# A minibinder for a bacterial STAS/SEC14 domain-containing protein

The target is a bacterial STAS/SEC14 domain-containing protein.

Target sequence: METSSSQSSTEQILSAVSHLSLPELEQVFDRVLALQARRKAEHLSVAESALLMRINQGLPPELLRRVATLRAKREDESLSDTEYEELTRLTDRTEELHAERMTALVELAQLRGVSLPALMDHLGIRFPDNV

Starting binder: SPYDLEGMTKRQLIRLYAEPEAEVFRIILEDGGVTPEEIRGMFADLAQLNREINEVLRRNARRRRR

All structures and changes in binding described here are computed, and none has been checked by experiment.

## Along the binder's second and third helices

The first mutant of the binder has leucine in place of Phe25, glutamine in place of Arg51 and valine in place of Leu57. It is predicted to bind far more weakly than its parent, the starting design. In the parent, Phe25 lies against target His98, Met102, Phe127 and Pro128, Arg51 forms a salt bridge with target Asp92, and Leu57 rests on target Arg74. The mutant cannot be placed reliably on the target. Smaller hydrophobic side chains and the missing charge may each contribute.

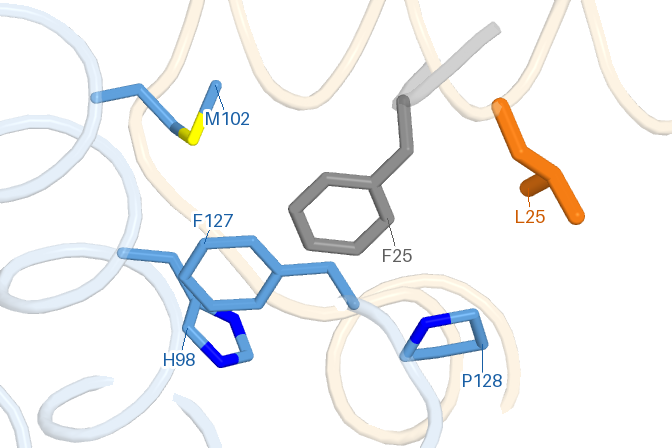
Leucine in place of Phe25, overlaid on the parent's pose near target His98, Met102, Phe127 and Pro128, with the old side chain gray, the new one orange and target residues blue. Here and below, any dashes link polar atoms that lie close in one sampled model; the description keeps to bonds found in a majority of the models.

Lysine in place of Pro36, together with valine in place of Ala61, is strongly disfavored by the calculation. The substitutions lie at opposite ends of the third helix, and the binder shifts. Pro36 rests on target Thr103, whereas the lysine only grazes target Gly124. Position 61 leaves target Tyr84 for Ser49, Ala50 and Met53. These new contacts apparently fail to repay the loss of packing by binder Ile39 on target Met102 and by binder Ala47 on target Glu95.

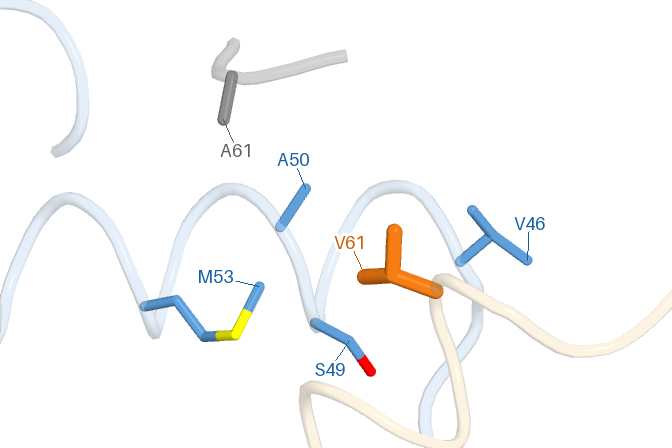
Valine in place of Ala61 near target Ser49, Ala50 and Met53, with the parent overlaid on the new pose.

## The acidic edge around target Glu77 and Asp81

With lysine in place of Arg62, predicted affinity is essentially unchanged, and the starting design remains the parent. Either side chain forms a salt bridge from the end of the third helix to target Asp81, suggesting that arginine's guanidinium group offers nothing special here.

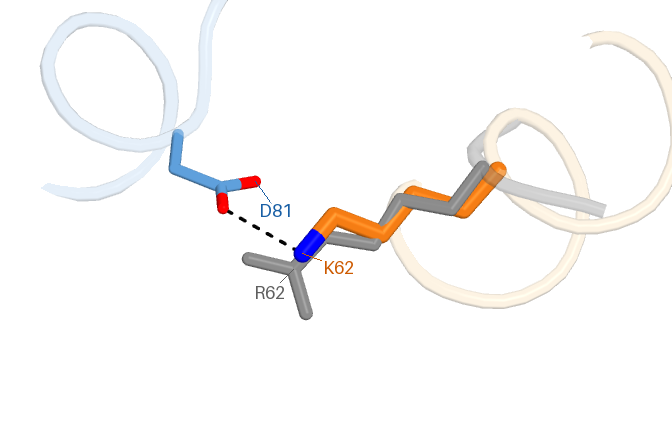
Lysine in place of Arg62, beside target Asp81.

Glutamate in place of Lys10 also leaves predicted binding about the same and is not kept. Lys10, on the second helix, pairs with target Glu77 and donates a hydrogen bond to the backbone of target Glu75. Glutamate gives up both and brings like charges together. That even a charge reversal is tolerated suggests that these polar contacts are worth little, as is common where water competes for them.

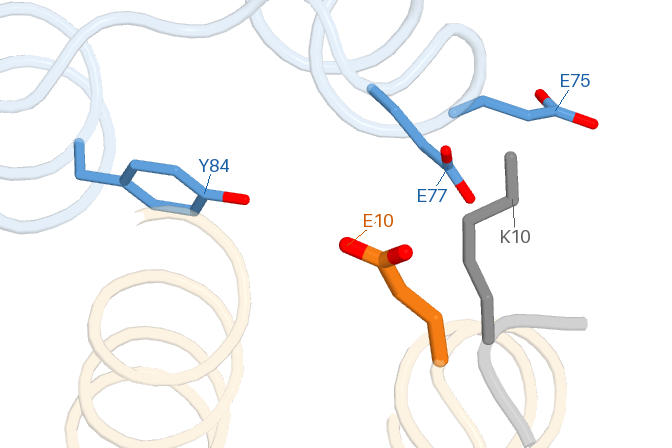
Glutamate in place of Lys10, with target Glu75, Glu77 and Tyr84.

A mutant with glycine in place of Lys10, lysine in place of Arg58 and valine in place of Arg64 is neither favored nor disfavored by the calculation. Gly10 and Val64 make no lasting contact, so their predecessors' salt bridges to target Glu77 disappear. Lys58 preserves the packing on target Asp81 and Tyr84 and the salt bridge to target Glu85. Ion pairing with Glu77 again looks dispensable, and the parent stays.

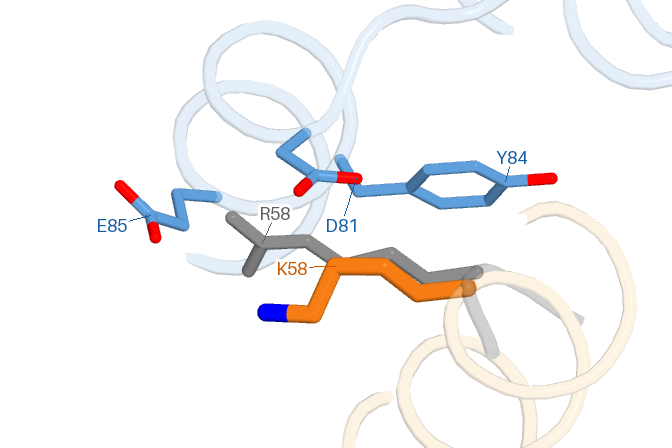
Lysine in place of Arg58, with target Asp81, Tyr84 and Glu85.

## The rim around target Glu107 and Asp121

Arginine in place of Leu29 is predicted to strengthen binding, and this mutant becomes the parent. The leucine, late in the second helix, touches target Leu116 and Met120. Arginine lies along target Pro117 and Met120 and reaches target Asp121 to form a salt bridge. The likely advantage is that its aliphatic stem still supplies packing while its charged tip finds a partner unavailable to leucine.

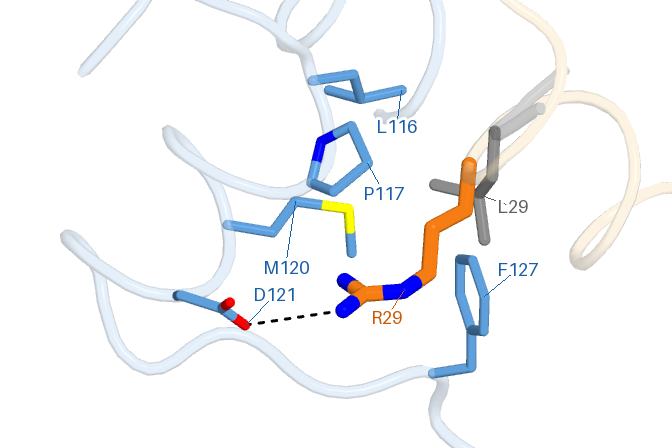
Arginine in place of Leu29, with target Leu116, Pro117, Met120 and Asp121.

Lysine in place of Pro36, now on its own, makes no appreciable difference to predicted affinity, so proline is retained. The lysine keeps the contact with target Thr103 and adds a salt bridge to target Glu107, while binder Arg51 loses its packing on target Asp92. An added ion pair evidently need not bring a net gain.

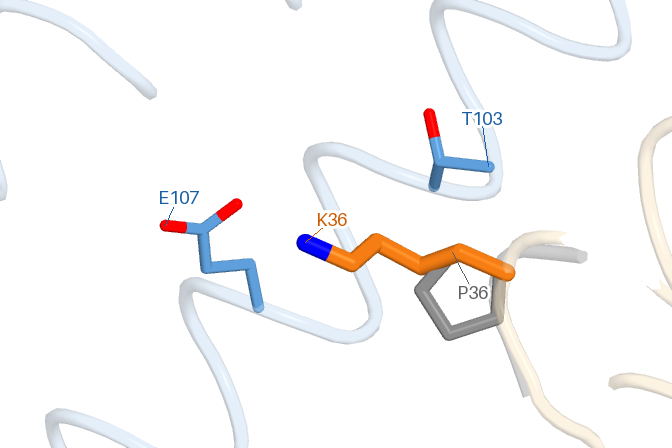
Lysine in place of Pro36, with target Thr103 and Glu107.

## The target helix from Asp81 to Met102

Glutamine in place of Phe43 and tyrosine in place of Arg58 give a much lower predicted affinity. Phe43, on the third helix, sits among target Glu95, His98, Ala99 and Met102, of which glutamine touches only Ala99. Tyr58 trades salt bridges to target Asp81 and Glu85 for hydrogen bonds to Asp81. The binder shifts, and its Tyr17 loses a hydrogen bond to target Glu95. Loss of the central aromatic ring is a plausible cause, though the substitutions are not tested separately.

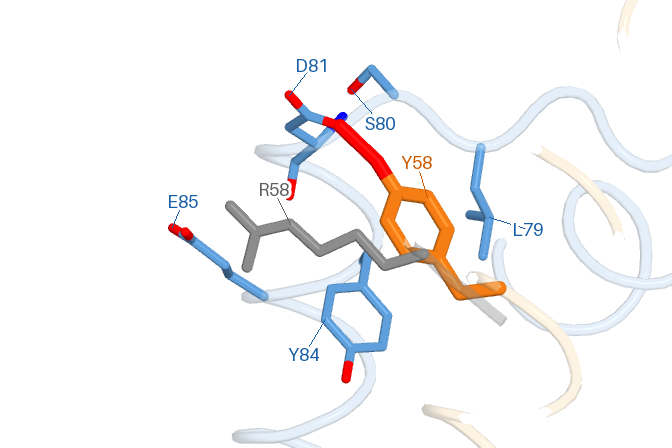
Tyrosine in place of Arg58, with target Leu79, Asp81, Tyr84 and Glu85.

The mutant with lysine in place of Ala22 and glutamine in place of Arg58 is predicted to bind about as tightly as the parent, which is retained. Position 22 has no persistent target contact in either form. Gln58 still lies against target Asp81 and Tyr84, and a hydrogen bond to Asp81 replaces the salt bridges. A positive charge at position 58 therefore seems optional.

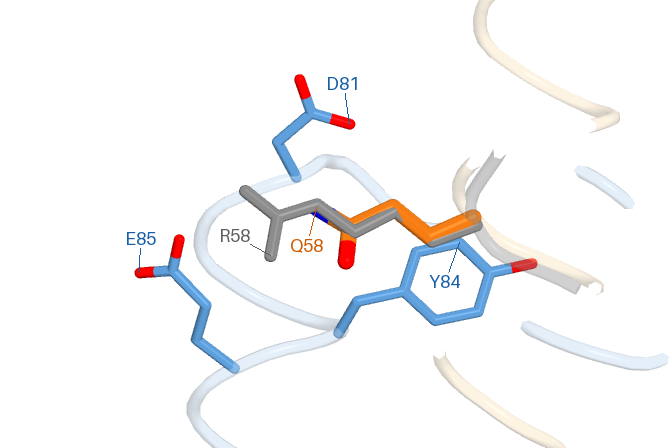
Glutamine in place of Arg58, with target Asp81, Tyr84 and Glu85.

Isoleucine in place of Phe43, combined with asparagine in place of Arg51, is predicted to weaken binding greatly. No dependable bound arrangement emerges. Isoleucine is hydrophobic but may be unable to cover the surface from target Glu95 to Met102 as the flat ring does. Asparagine is short and neutral, and cannot reproduce the salt bridge to target Asp92. Either loss could be responsible.

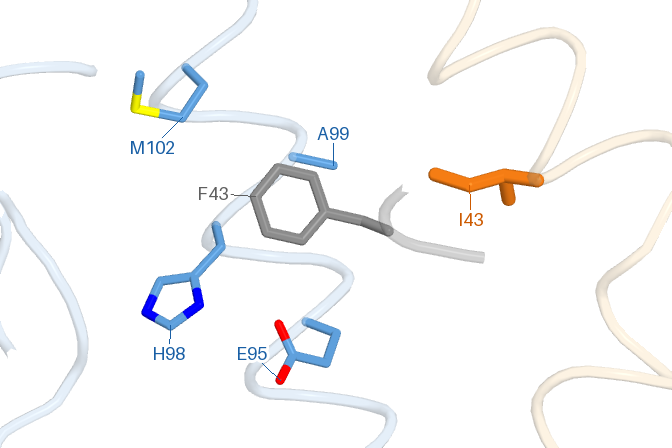
Isoleucine in place of Phe43, overlaid on the parent's pose with target Glu95, His98, Ala99 and Met102.

## Between target Arg74 and Glu95

With leucine in place of Asn54 and isoleucine in place of Leu57, the binder is predicted to bind more weakly, and the parent stands. Asn54, on the third helix, forms hydrogen bonds to target Arg74 and Thr88. Leucine exchanges these for packing against target Tyr84, Leu87 and Thr88, while position 57 touches Arg74 as before. The contacts alone do not show why the pair is disfavored.

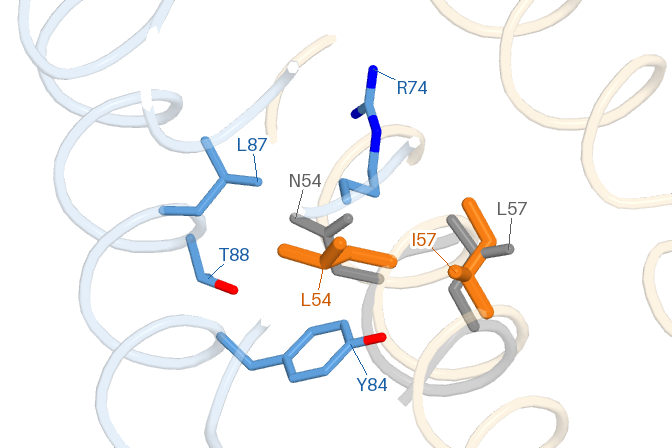
Leucine in place of Asn54 and isoleucine in place of Leu57, with target Arg74, Tyr84, Leu87 and Thr88.

With methionine in place of Lys10, lysine in place of Glu21 and leucine in place of Asn54, predicted affinity is higher, and all three pass into the new parent. Glu21, on the second helix, sits near the like charges of target Glu95 and Asp129. Lysine instead pairs with Glu95 and touches target Val131, although it approaches the positive target Arg71.

Met10 lies against target Arg74, Glu75 and Glu77, and Leu54 against target Leu87 and Thr88. Binder Tyr17 and Ala18 also gain contact with target Val131. Turning repulsion into attraction at position 21 is an appealing explanation, but the gain belongs to the substitutions as a set.

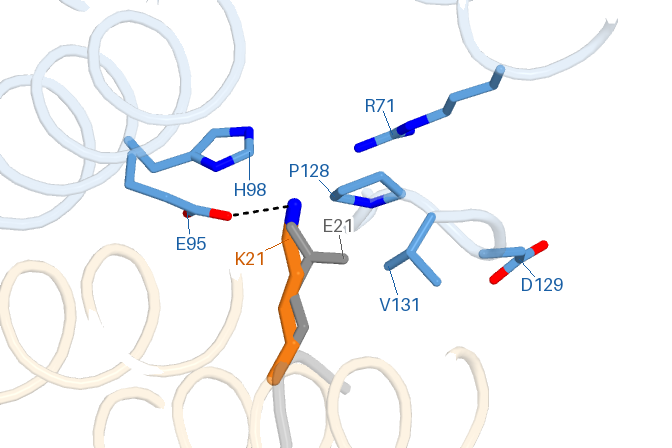
Lysine in place of Glu21, with target Arg71, Glu95, Asp129 and Val131.

Isoleucine in place of Leu57, with valine in place of Ala61, is favored by the calculation, and both are carried forward. Ile57 stays on target Arg74 but gives up the contacts with target Tyr84. Ala61 only brushes Tyr84, whereas the larger valine rests against target Glu77. Binder Leu54 now reaches target Arg74 and binder Ile14 meets target Glu75, suggesting a closer local fit. Each substitution has already appeared in a disfavored mutant, so the accompanying residues seem to matter.

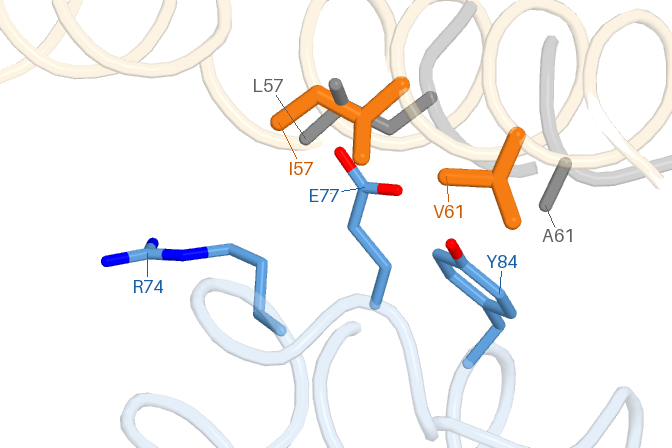
Isoleucine in place of Leu57 and valine in place of Ala61, with target Arg74, Glu77 and Tyr84.

## The central face from target Leu87 to Met102

Predicted affinity is far lower with leucine in place of Phe43, tyrosine in place of Leu54 and alanine in place of Val61. The mutant has no well-defined position on the target, so any explanation rests on the parent's contacts. Leucine removes the ring lying against target His98 and Met102, tyrosine may crowd target Arg74, Leu87 and Thr88, and alanine probably falls short of target Glu77.

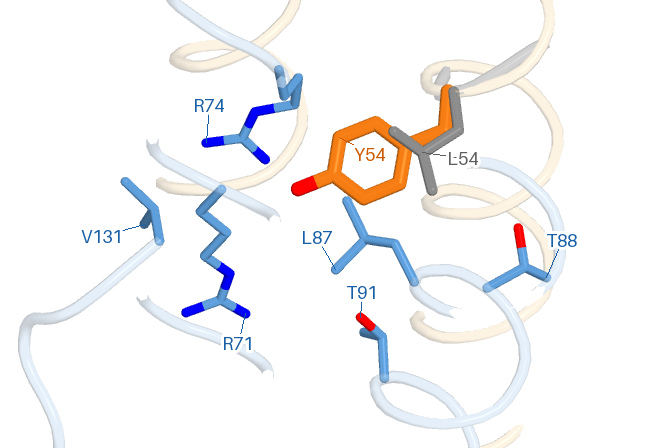
Tyrosine in place of Leu54, overlaid on the parent's pose near target Arg74, Leu87, Thr88 and Thr91.

Glutamate in place of Ile28 is by itself predicted to weaken binding severely. In the parent, this second-helix isoleucine rests on target Met102, as do binder Phe25, Ile39 and Phe43. With glutamate, the calculation finds no convincing complex. A carboxylate in this hydrophobic cluster would probably have to shed water without a compensating partner.

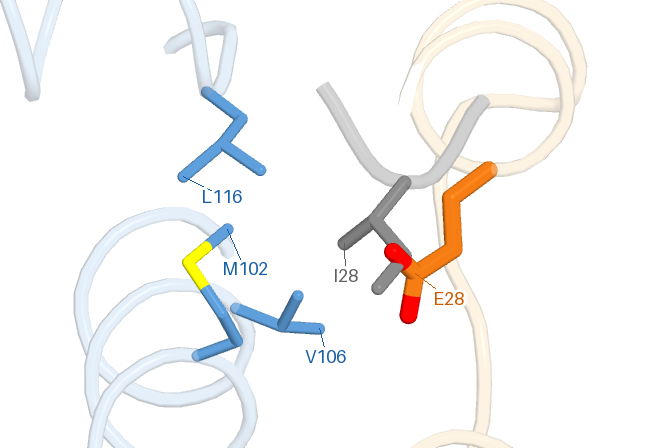
Glutamate in place of Ile28, overlaid on the parent's pose with target Met102, Val106 and Leu116.

Serine in place of Ala47, leucine in place of Asn50 and asparagine in place of Leu54 are together heavily disfavored by the calculation. Ala47 fits against target Asp92 and Glu95, which serine scarcely contacts. Leu50 meets target Thr91 just as asparagine does. Asn54 recovers a hydrogen bond to target Arg74 but loses leucine's packing on target Leu87 and Thr88. Looser packing along the third helix may account for the result.

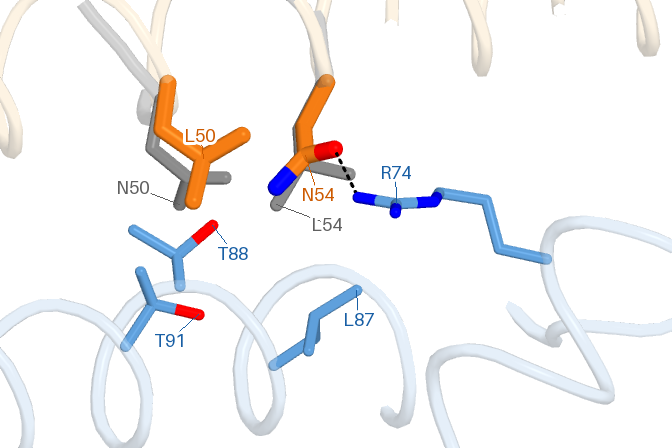
Asparagine in place of Leu54 and leucine in place of Asn50, with target Arg74, Leu87, Thr88 and Thr91.

A mutant with isoleucine in place of Lys21 and serine in place of Ala47 is predicted to bind much more weakly, and the parent is kept. Its placement on the target is too uncertain to yield contacts. Both parent residues touch target Glu95, and isoleucine cannot replace the lysine's salt bridge. Ser47 recurs here in a disfavored mutant, but its own effect is never isolated.

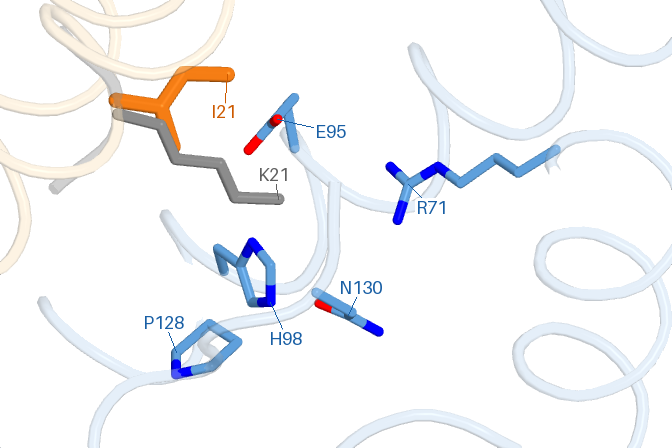
Isoleucine in place of Lys21, overlaid on the parent's pose near target Arg71, Glu95, His98 and Pro128.

## The interface as a whole

The best design carries Met10, Lys21, Arg29, Leu54, Ile57 and Val61. Its interface is modeled with confidence, and it is predicted to bind far more tightly than the starting binder.

Final binder: SPYDLEGMTMRQLIRLYAEPKAEVFRIIREDGGVTPEEIRGMFADLAQLNREILEVIRRNVRRRRR

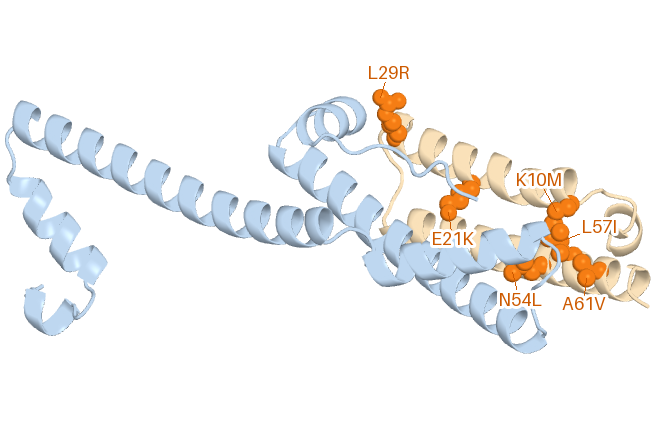
The final complex, with the target pale blue, the binder pale orange and side chains that differ from the start as orange spheres.

The predictions favor a hydrophobic cluster around target Met102, with aromatic rings at binder positions 25 and 43 and aliphatic side chains at 28 and 39. Beside it, the favored design meets target Glu95 with a hydrogen bond from Tyr17, a positive charge at 21 and a compact alanine at 47, and pairs Arg51 with target Asp92. Nonpolar side chains at binder positions 10, 54, 57 and 61 are favored in combination around target Arg74, Glu77 and Leu87. Arginine at 29 is the only gain traced to a single substitution, although its salt bridge to target Asp121 does not persist in the final model.

Salt bridges from binder positions 10, 36, 58 and 64 appear to matter little. The clearest thing to avoid is a negative charge at 28. On the evidence of combined substitutions, the predictions also argue against replacing Phe25 or Phe43, removing the positive charge at 21 or 51, and introducing serine at 47 or tyrosine at 54.